# How a nanobody reads the acidic and greasy loops of an RlpA-like protein from *Sphaerobolus stellatus*

The surface in question is made mostly of loops on the double-psi beta-barrel domain of an RlpA-like protein from the fungus *Sphaerobolus stellatus*. One side of it is greasy, the other is rich in acidic side chains, and a nanobody lies across both. Everything below, structures and outcomes alike, was computed; nothing was measured in an assay.

Target sequence: MFIPTSVKKFSCVLLSVVYILLESVHSSPVASGEDRTLRRTNSVQKRERATWFVTGIGACGNFNVNSDFIIALSIPQYANGANCGKGVTITYNGVTAHATVADECPGCPEGAIDLTEGLFTFLAGSLSVGVIDVEWSFDE

Starting nanobody: QVQLVESGGGLVQAGGSLRLSCAASGFTFPIKQEAWYRQAPGKEREWVAAILYPNGQIKYADSVKGRFTISRDNAKNTVYLQMNSLKPEDTAVYYCYVVADERYWGQGTQVTVSA

Numbering simply runs along each chain, so it is not an antibody scheme. On the target, the greasy part includes Phe53, Val54, Ile57 and Phe63, and the acidic part includes Asp103, Glu104 and Asp114, with Pro106 and Gly107 close by. In the starting design, the nanobody's Tyr37, Arg45 and Trp47 (framework) and Leu52 and Lys59 (CDR2) covered the greasy side. Its Lys32 (CDR1) and Arg103 (CDR3) paired with the acids.

## 1. p.Val99Met and p.Asp101Tyr

Both substitutions were in CDR3. Val99 rested against target Pro106, while Asp101 only grazed Pro106 and Gly107. Computed binding went down sharply, and the model no longer placed the nanobody dependably, so no new contacts can be read. Two larger side chains may have crowded this stretch, but the pair can't be separated. The starting design remained the best design so far.

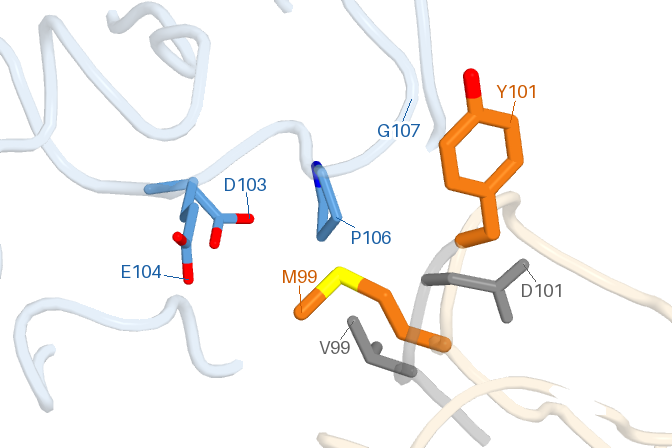
Close-up of p.Val99Met and p.Asp101Tyr, old side chains gray and new ones orange, with target Asp103, Glu104, Pro106 and Gly107 in blue. Here and below, any dashes link polar atoms that lie close in one sampled model; the description keeps to bonds found in a majority of the models.

## 2. p.Lys59Arg and p.Val99Tyr

In CDR2, Lys59 lay along target Ile57 and hydrogen-bonded to the backbone of Gly61. Val99 was again the residue against Pro106. This double mutant was predicted to bind far more weakly, without a trustworthy pose. Since Arg keeps the positive charge of Lys, the bulk of Tyr at 99 is the likelier problem, though that is a guess. Neither substitution was kept.

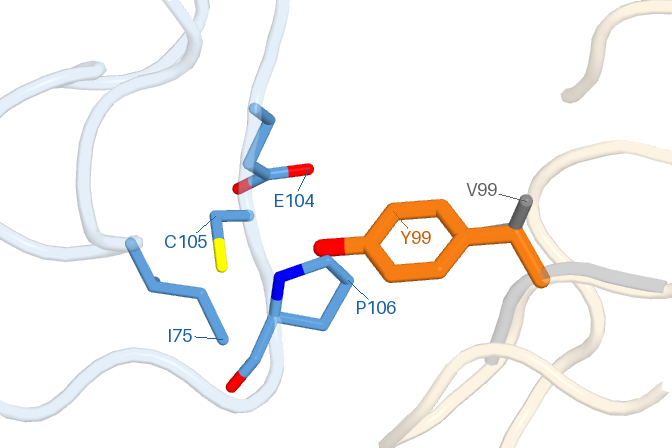
Close-up of p.Val99Tyr, laid onto the earlier design's pose, with target Ile75, Glu104, Cys105 and Pro106.

## 3. p.Glu102Trp and p.Arg103Thr

These CDR3 neighbors did very different jobs. Glu102 just brushed target Pro106. Arg103 formed salt bridges with Asp103 and Asp114, hydrogen-bonded to the backbone of Glu104, and lay against Phe53 and Cys105. The result was a large predicted loss, with the binding mode left unresolved. Thr has no charge to offer the two acids, which probably hurt, but Trp102 may have contributed. The starting design still led.

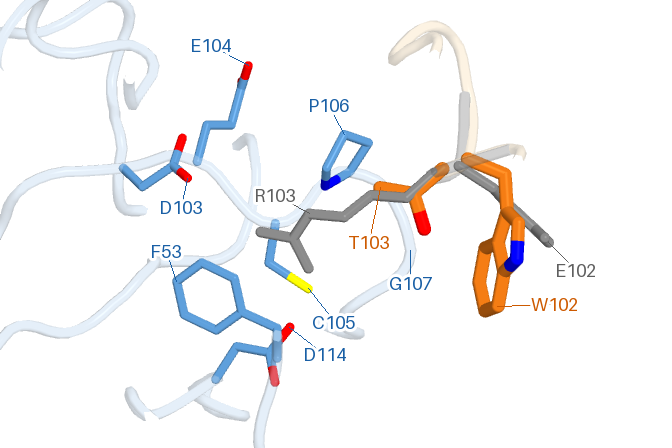
Close-up of p.Glu102Trp and p.Arg103Thr, laid onto the earlier design's pose, with target Phe53, Asp103, Glu104, Cys105, Pro106, Gly107 and Asp114.

## 4. p.Glu102Gly and p.Arg103Lys

Here the same two positions changed again, this time with a positive charge retained at 103. The starting residues were the lightly touching Glu102 and the heavily engaged Arg103. Computed binding again fell a long way, and the model gave no reliable interface to inspect. Charge alone at 103 may not replace Arg, or the flexible Gly at 102 may be to blame; this mutant can't say which. It was set aside.

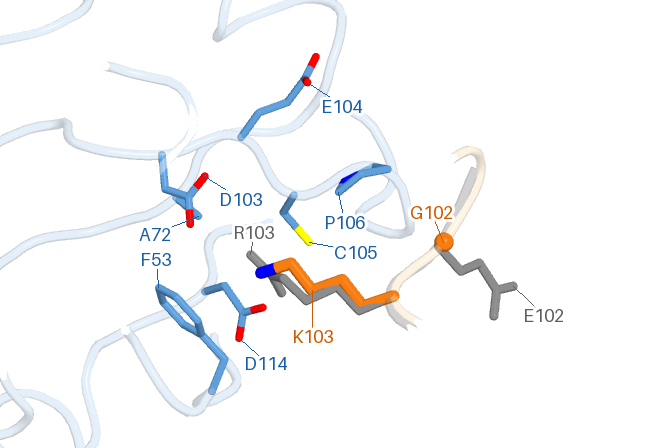
Close-up of p.Glu102Gly and p.Arg103Lys, laid onto the earlier design's pose, with target Phe53, Ala72, Asp103, Glu104, Cys105, Pro106 and Asp114.

## 5. p.Pro54Lys

Pro54, in CDR2, made no lasting contact with the target. The substitution brought a plain predicted loss, and Lys54 found no lasting contact either. The contacts therefore don't explain the drop. Pro54 stayed.

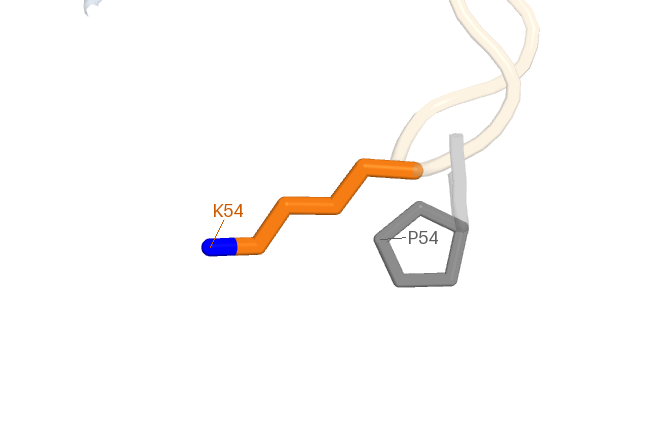
Close-up of p.Pro54Lys, where no target residue is close enough to be drawn.

## 6. p.Val99Leu and p.Arg103Tyr

This mutant changed both CDR3 anchors: Val99, set against target Pro106, and Arg103, bonded to Asp103 and Asp114. It was predicted to bind much more weakly, and its pose could not be trusted. Tyr removes the positive charge facing the acids, a reasonable suspect, while the effect of the modest Val-to-Leu change stays hidden. The starting design was still the best design so far.

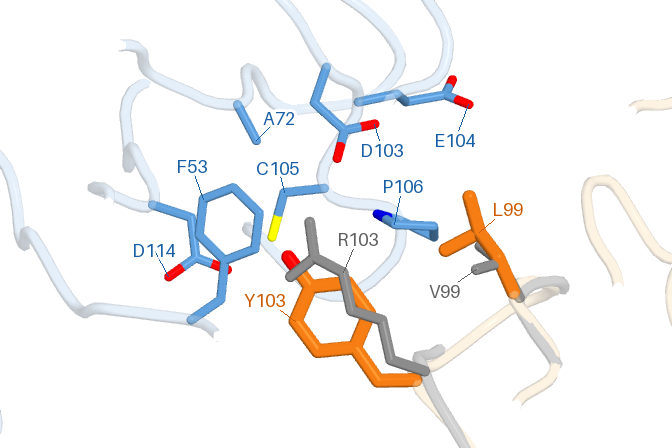
Close-up of p.Val99Leu and p.Arg103Tyr, laid onto the earlier design's pose, with target Phe53, Ala72, Asp103, Glu104, Cys105, Pro106 and Asp114.

## 7. p.Glu102Asp

Glu102 had only a glancing contact with target Pro106. Shortening it to Asp keeps the negative charge. Computed binding went up, a clear gain, and Asp102 now skimmed both Pro106 and Gly107. The shorter acid perhaps suits this close edge better, although such light contacts explain little. The substitution was carried forward.

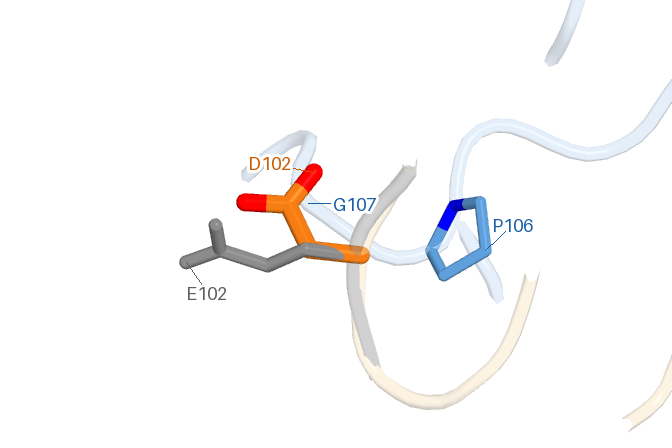
Close-up of p.Glu102Asp, with target Pro106 and Gly107.

## 8. p.Asp101Pro

With Asp102 in place, its neighbor Asp101 was replaced. Asp101 touched Pro106 and Gly107 only lightly. The single substitution caused a steep predicted loss, and the modelled complex became uncertain. Proline restricts the backbone, so it may have kept CDR3 from adopting the shape it needs. Asp101 was retained.

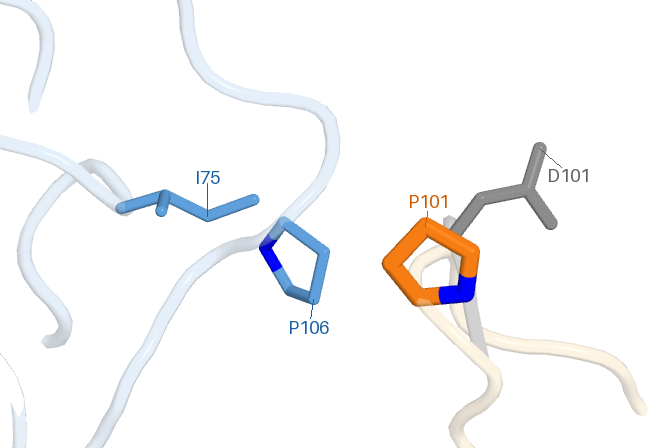
Close-up of p.Asp101Pro, with target Ile75 and Pro106.

## 9. p.Lys32His

Lys32, in CDR1, made a salt bridge with target Glu104. The His mutant was predicted to bind far more weakly, even though His32 hydrogen-bonded to Glu104 and lay against Pro106, and the backbone of Asp101 gained a hydrogen bond with the backbone of Gly107. His is mostly uncharged at neutral pH, so it probably answers an acid less well than Lys. Lys32 stayed.

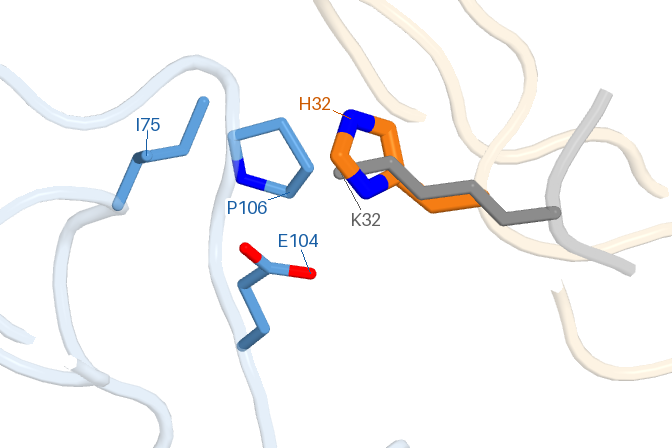
Close-up of p.Lys32His, with target Ile75, Glu104 and Pro106.

## 10. p.Lys32Tyr and p.Asp102Thr

This pair removed the charge from Lys32, the partner of Glu104, and from Asp102, which brushed Pro106 and Gly107. Computed binding dropped heavily, with no dependable placement of the nanobody. Losing the positive charge opposite Glu104 fits the result, but Thr102 could share the blame. The best design so far was unchanged, with p.Glu102Asp as its only substitution.

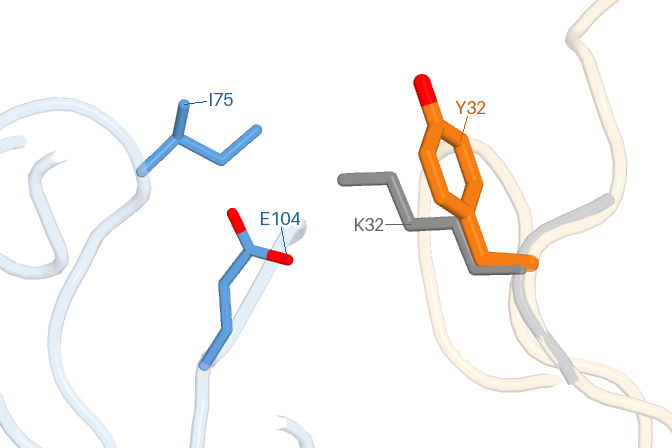
Close-up of p.Lys32Tyr, laid onto the earlier design's pose, with target Ile75 and Glu104.

## 11. p.Gln33Arg and p.Asp101Thr

Gln33, in CDR1, hydrogen-bonded to the backbone of target Ile57; Asp101 still made its faint contacts with Pro106 and Gly107. Together the substitutions gave a clear predicted gain. Arg33 kept the bond to Ile57, settled against Gly58 and added a salt bridge with Asp103, while Thr101 touched the target as lightly as Asp had. The new charge pairing is the likely reason, though this mutant alone doesn't isolate it. Both were carried forward.

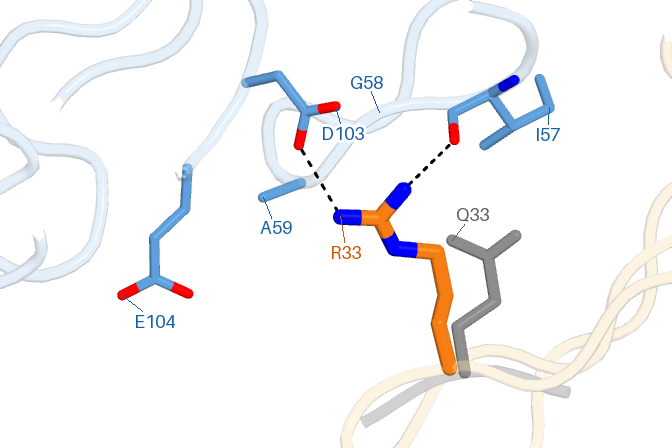
Close-up of p.Gln33Arg, with target Ile57, Gly58, Ala59, Asp103 and Glu104.

## 12. p.Leu52Phe and p.Asn55Asp

Both positions are in CDR2. Leu52 lay against target Ile57, and Asn55 had no lasting contact. The double mutant was predicted to bind more tightly, again by a clear step. Phe52 covered the same Ile57, and Asp55 still touched nothing steadily. A broad aromatic ring probably suits this greasy spot, but the share due to Asp55 is unknown. Both joined the best design so far.

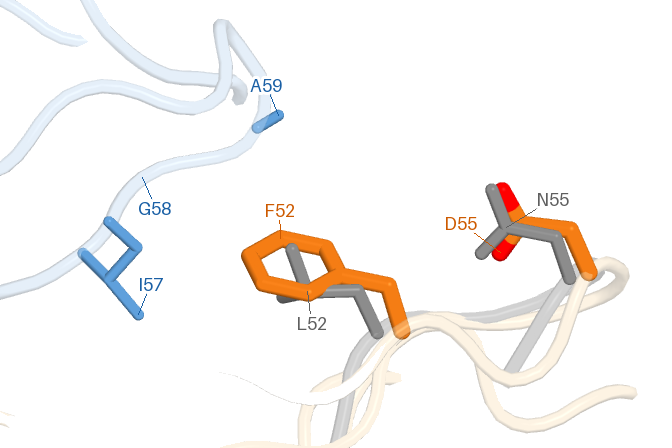
Close-up of p.Leu52Phe and p.Asn55Asp, with target Ile57, Gly58 and Ala59.

## 13. p.Thr101Asp

This substitution put back the starting residue at 101, where Thr made only slight contact with Pro106 and Gly107. Computed binding stayed about level. Asp101 made the same slight contacts, although Arg33 lost its hydrogen bond to the backbone of Ile57. The choice between Thr and Asp thus seems to matter little here, which suggests that Arg33 brought most of the earlier joint gain. Thr101 was kept.

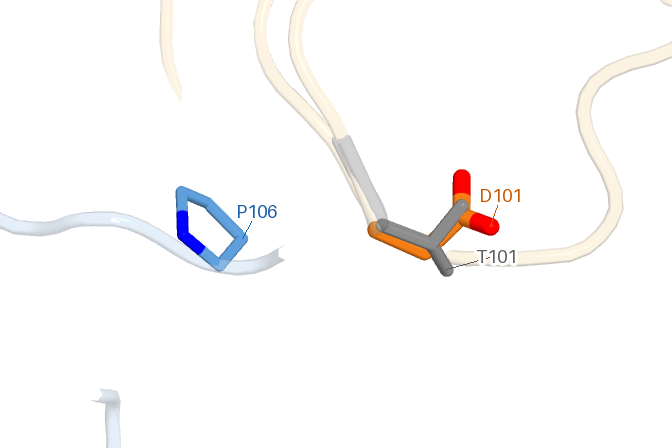
Close-up of p.Thr101Asp, with target Pro106.

## 14. p.Arg33Met and p.Val99Asp

Arg33 now held target Asp103, Gly58 and the backbone of Ile57, while Val99 rested on Pro106. Changing both led to a severe predicted loss and an unreliable pose. Met cannot pair with Asp103, and Asp at 99 adds negative charge near an acidic surface; either could be responsible. Arg33 and Val99 remained.

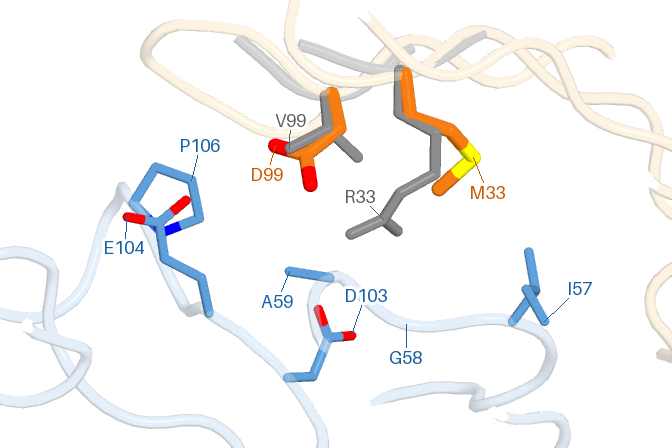
Close-up of p.Arg33Met and p.Val99Asp, laid onto the earlier design's pose, with target Ile57, Gly58, Ala59, Asp103, Glu104 and Pro106.

## 15. p.Phe52Tyr

Phe52 lay against target Ile57, and Tyr adds just one hydroxyl to the ring. Computed binding fell far, despite richer local contacts: Tyr52 reached Ile57, Gly58 and Ala59 and hydrogen-bonded to the backbone of Gly58, and the backbone of Thr101 bonded to that of Gly107. Elsewhere, Arg33 lost its bond to Ile57 and Tyr37 its contact with Val54. The polar hydroxyl may have disturbed a greasy fit, but the contacts don't settle it. Phe52 stayed.

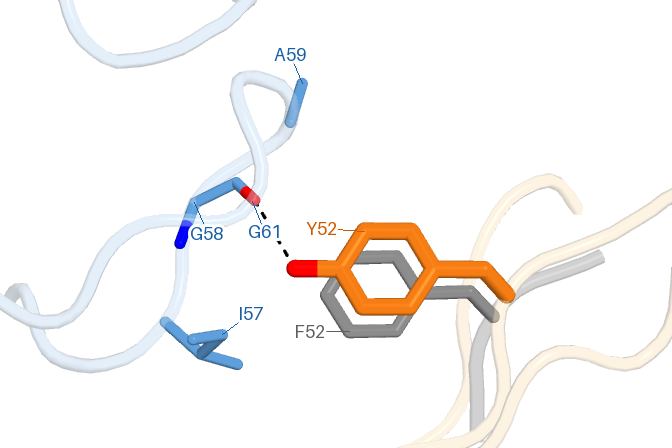
Close-up of p.Phe52Tyr, with target Ile57, Gly58, Ala59 and Gly61.

## 16. p.Lys32Arg and p.Asp102Gly

Lys32 held target Glu104 by a salt bridge, and Asp102 skimmed Pro106 and Gly107. The pair was predicted to bind much more weakly. Arg32 preserved the salt bridge, yet Gly102 lost its steady contact and Arg33 its bond to Ile57, while the backbone of Thr101 gained one with that of Gly107. With the charge at 32 intact, the missing Asp side chain is a plausible cause, not a proven one. Neither substitution was adopted.

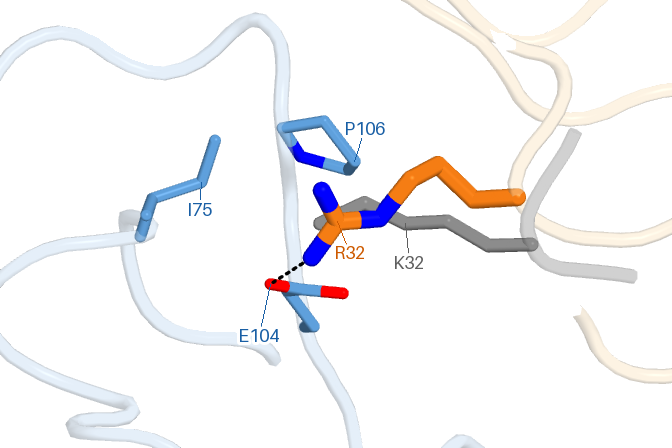
Close-up of p.Lys32Arg, with target Ile75, Glu104 and Pro106.

## 17. p.Phe52Leu

This substitution restored the starting residue at 52 and left Asp55 in place. Phe52 had been resting on target Ile57. The outcome was a plain predicted loss, though Leu52 still covered Ile57. The smaller, non-aromatic side chain probably fills the spot less well, which supports Phe52 as a contributor to the earlier gain.

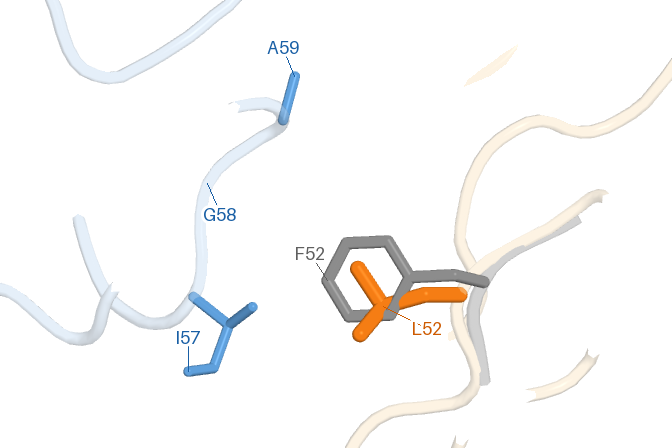
Close-up of p.Phe52Leu, with target Ile57, Gly58 and Ala59.

## The design that came out ahead

The overall best was the mutant from step 12, carrying p.Gln33Arg, p.Leu52Phe, p.Asn55Asp, p.Asp101Thr and p.Glu102Asp. Its predicted binding was far better than that of the starting design, and its modelled interface was confident.

Final nanobody: QVQLVESGGGLVQAGGSLRLSCAASGFTFPIKREAWYRQAPGKEREWVAAIFYPDGQIKYADSVKGRFTISRDNAKNTVYLQMNSLKPEDTAVYYCYVVATDRYWGQGTQVTVSA

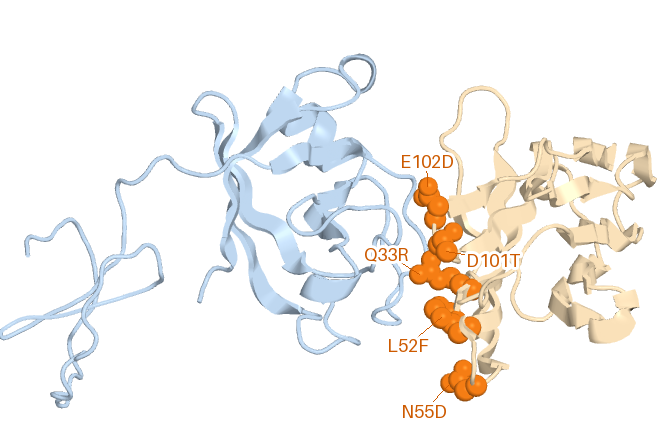
The whole final complex, with the target pale blue, the nanobody pale orange and the side chains that differ from the start shown as orange spheres.

## What this target wants from a binder

The predictions favor positive charge against the acidic loops. Lys32 faces Glu104, and neither His nor, in a pair, Tyr replaced it. Arg33 reaches Asp103. Arg103 pairs with Asp103 and Asp114; every change there was unfavorable, even to Lys, but always alongside another substitution.

On the greasy side, they favor Phe at 52, against Ile57. Leu was weaker and Tyr much weaker, so both the ring and its lack of a hydroxyl seem to count. Tyr37, Trp47 and Arg45 also cover this side, but were never varied.

At 99, a small greasy residue against Pro106 looks sensible. Met, Tyr, Leu and Asp all appeared in poor mutants, though never alone. At 102, Asp was favored over Glu, while Thr and Gly appeared only in poor pairs. Position 101 accepted Asp or Thr, but not Pro.

The things to avoid are losing positive charge near the acids, putting proline at 101, and judging a substitution by its contact count: Tyr52 gained contacts and still fell well behind. Pro54 is a reminder that a residue without steady contacts can matter too.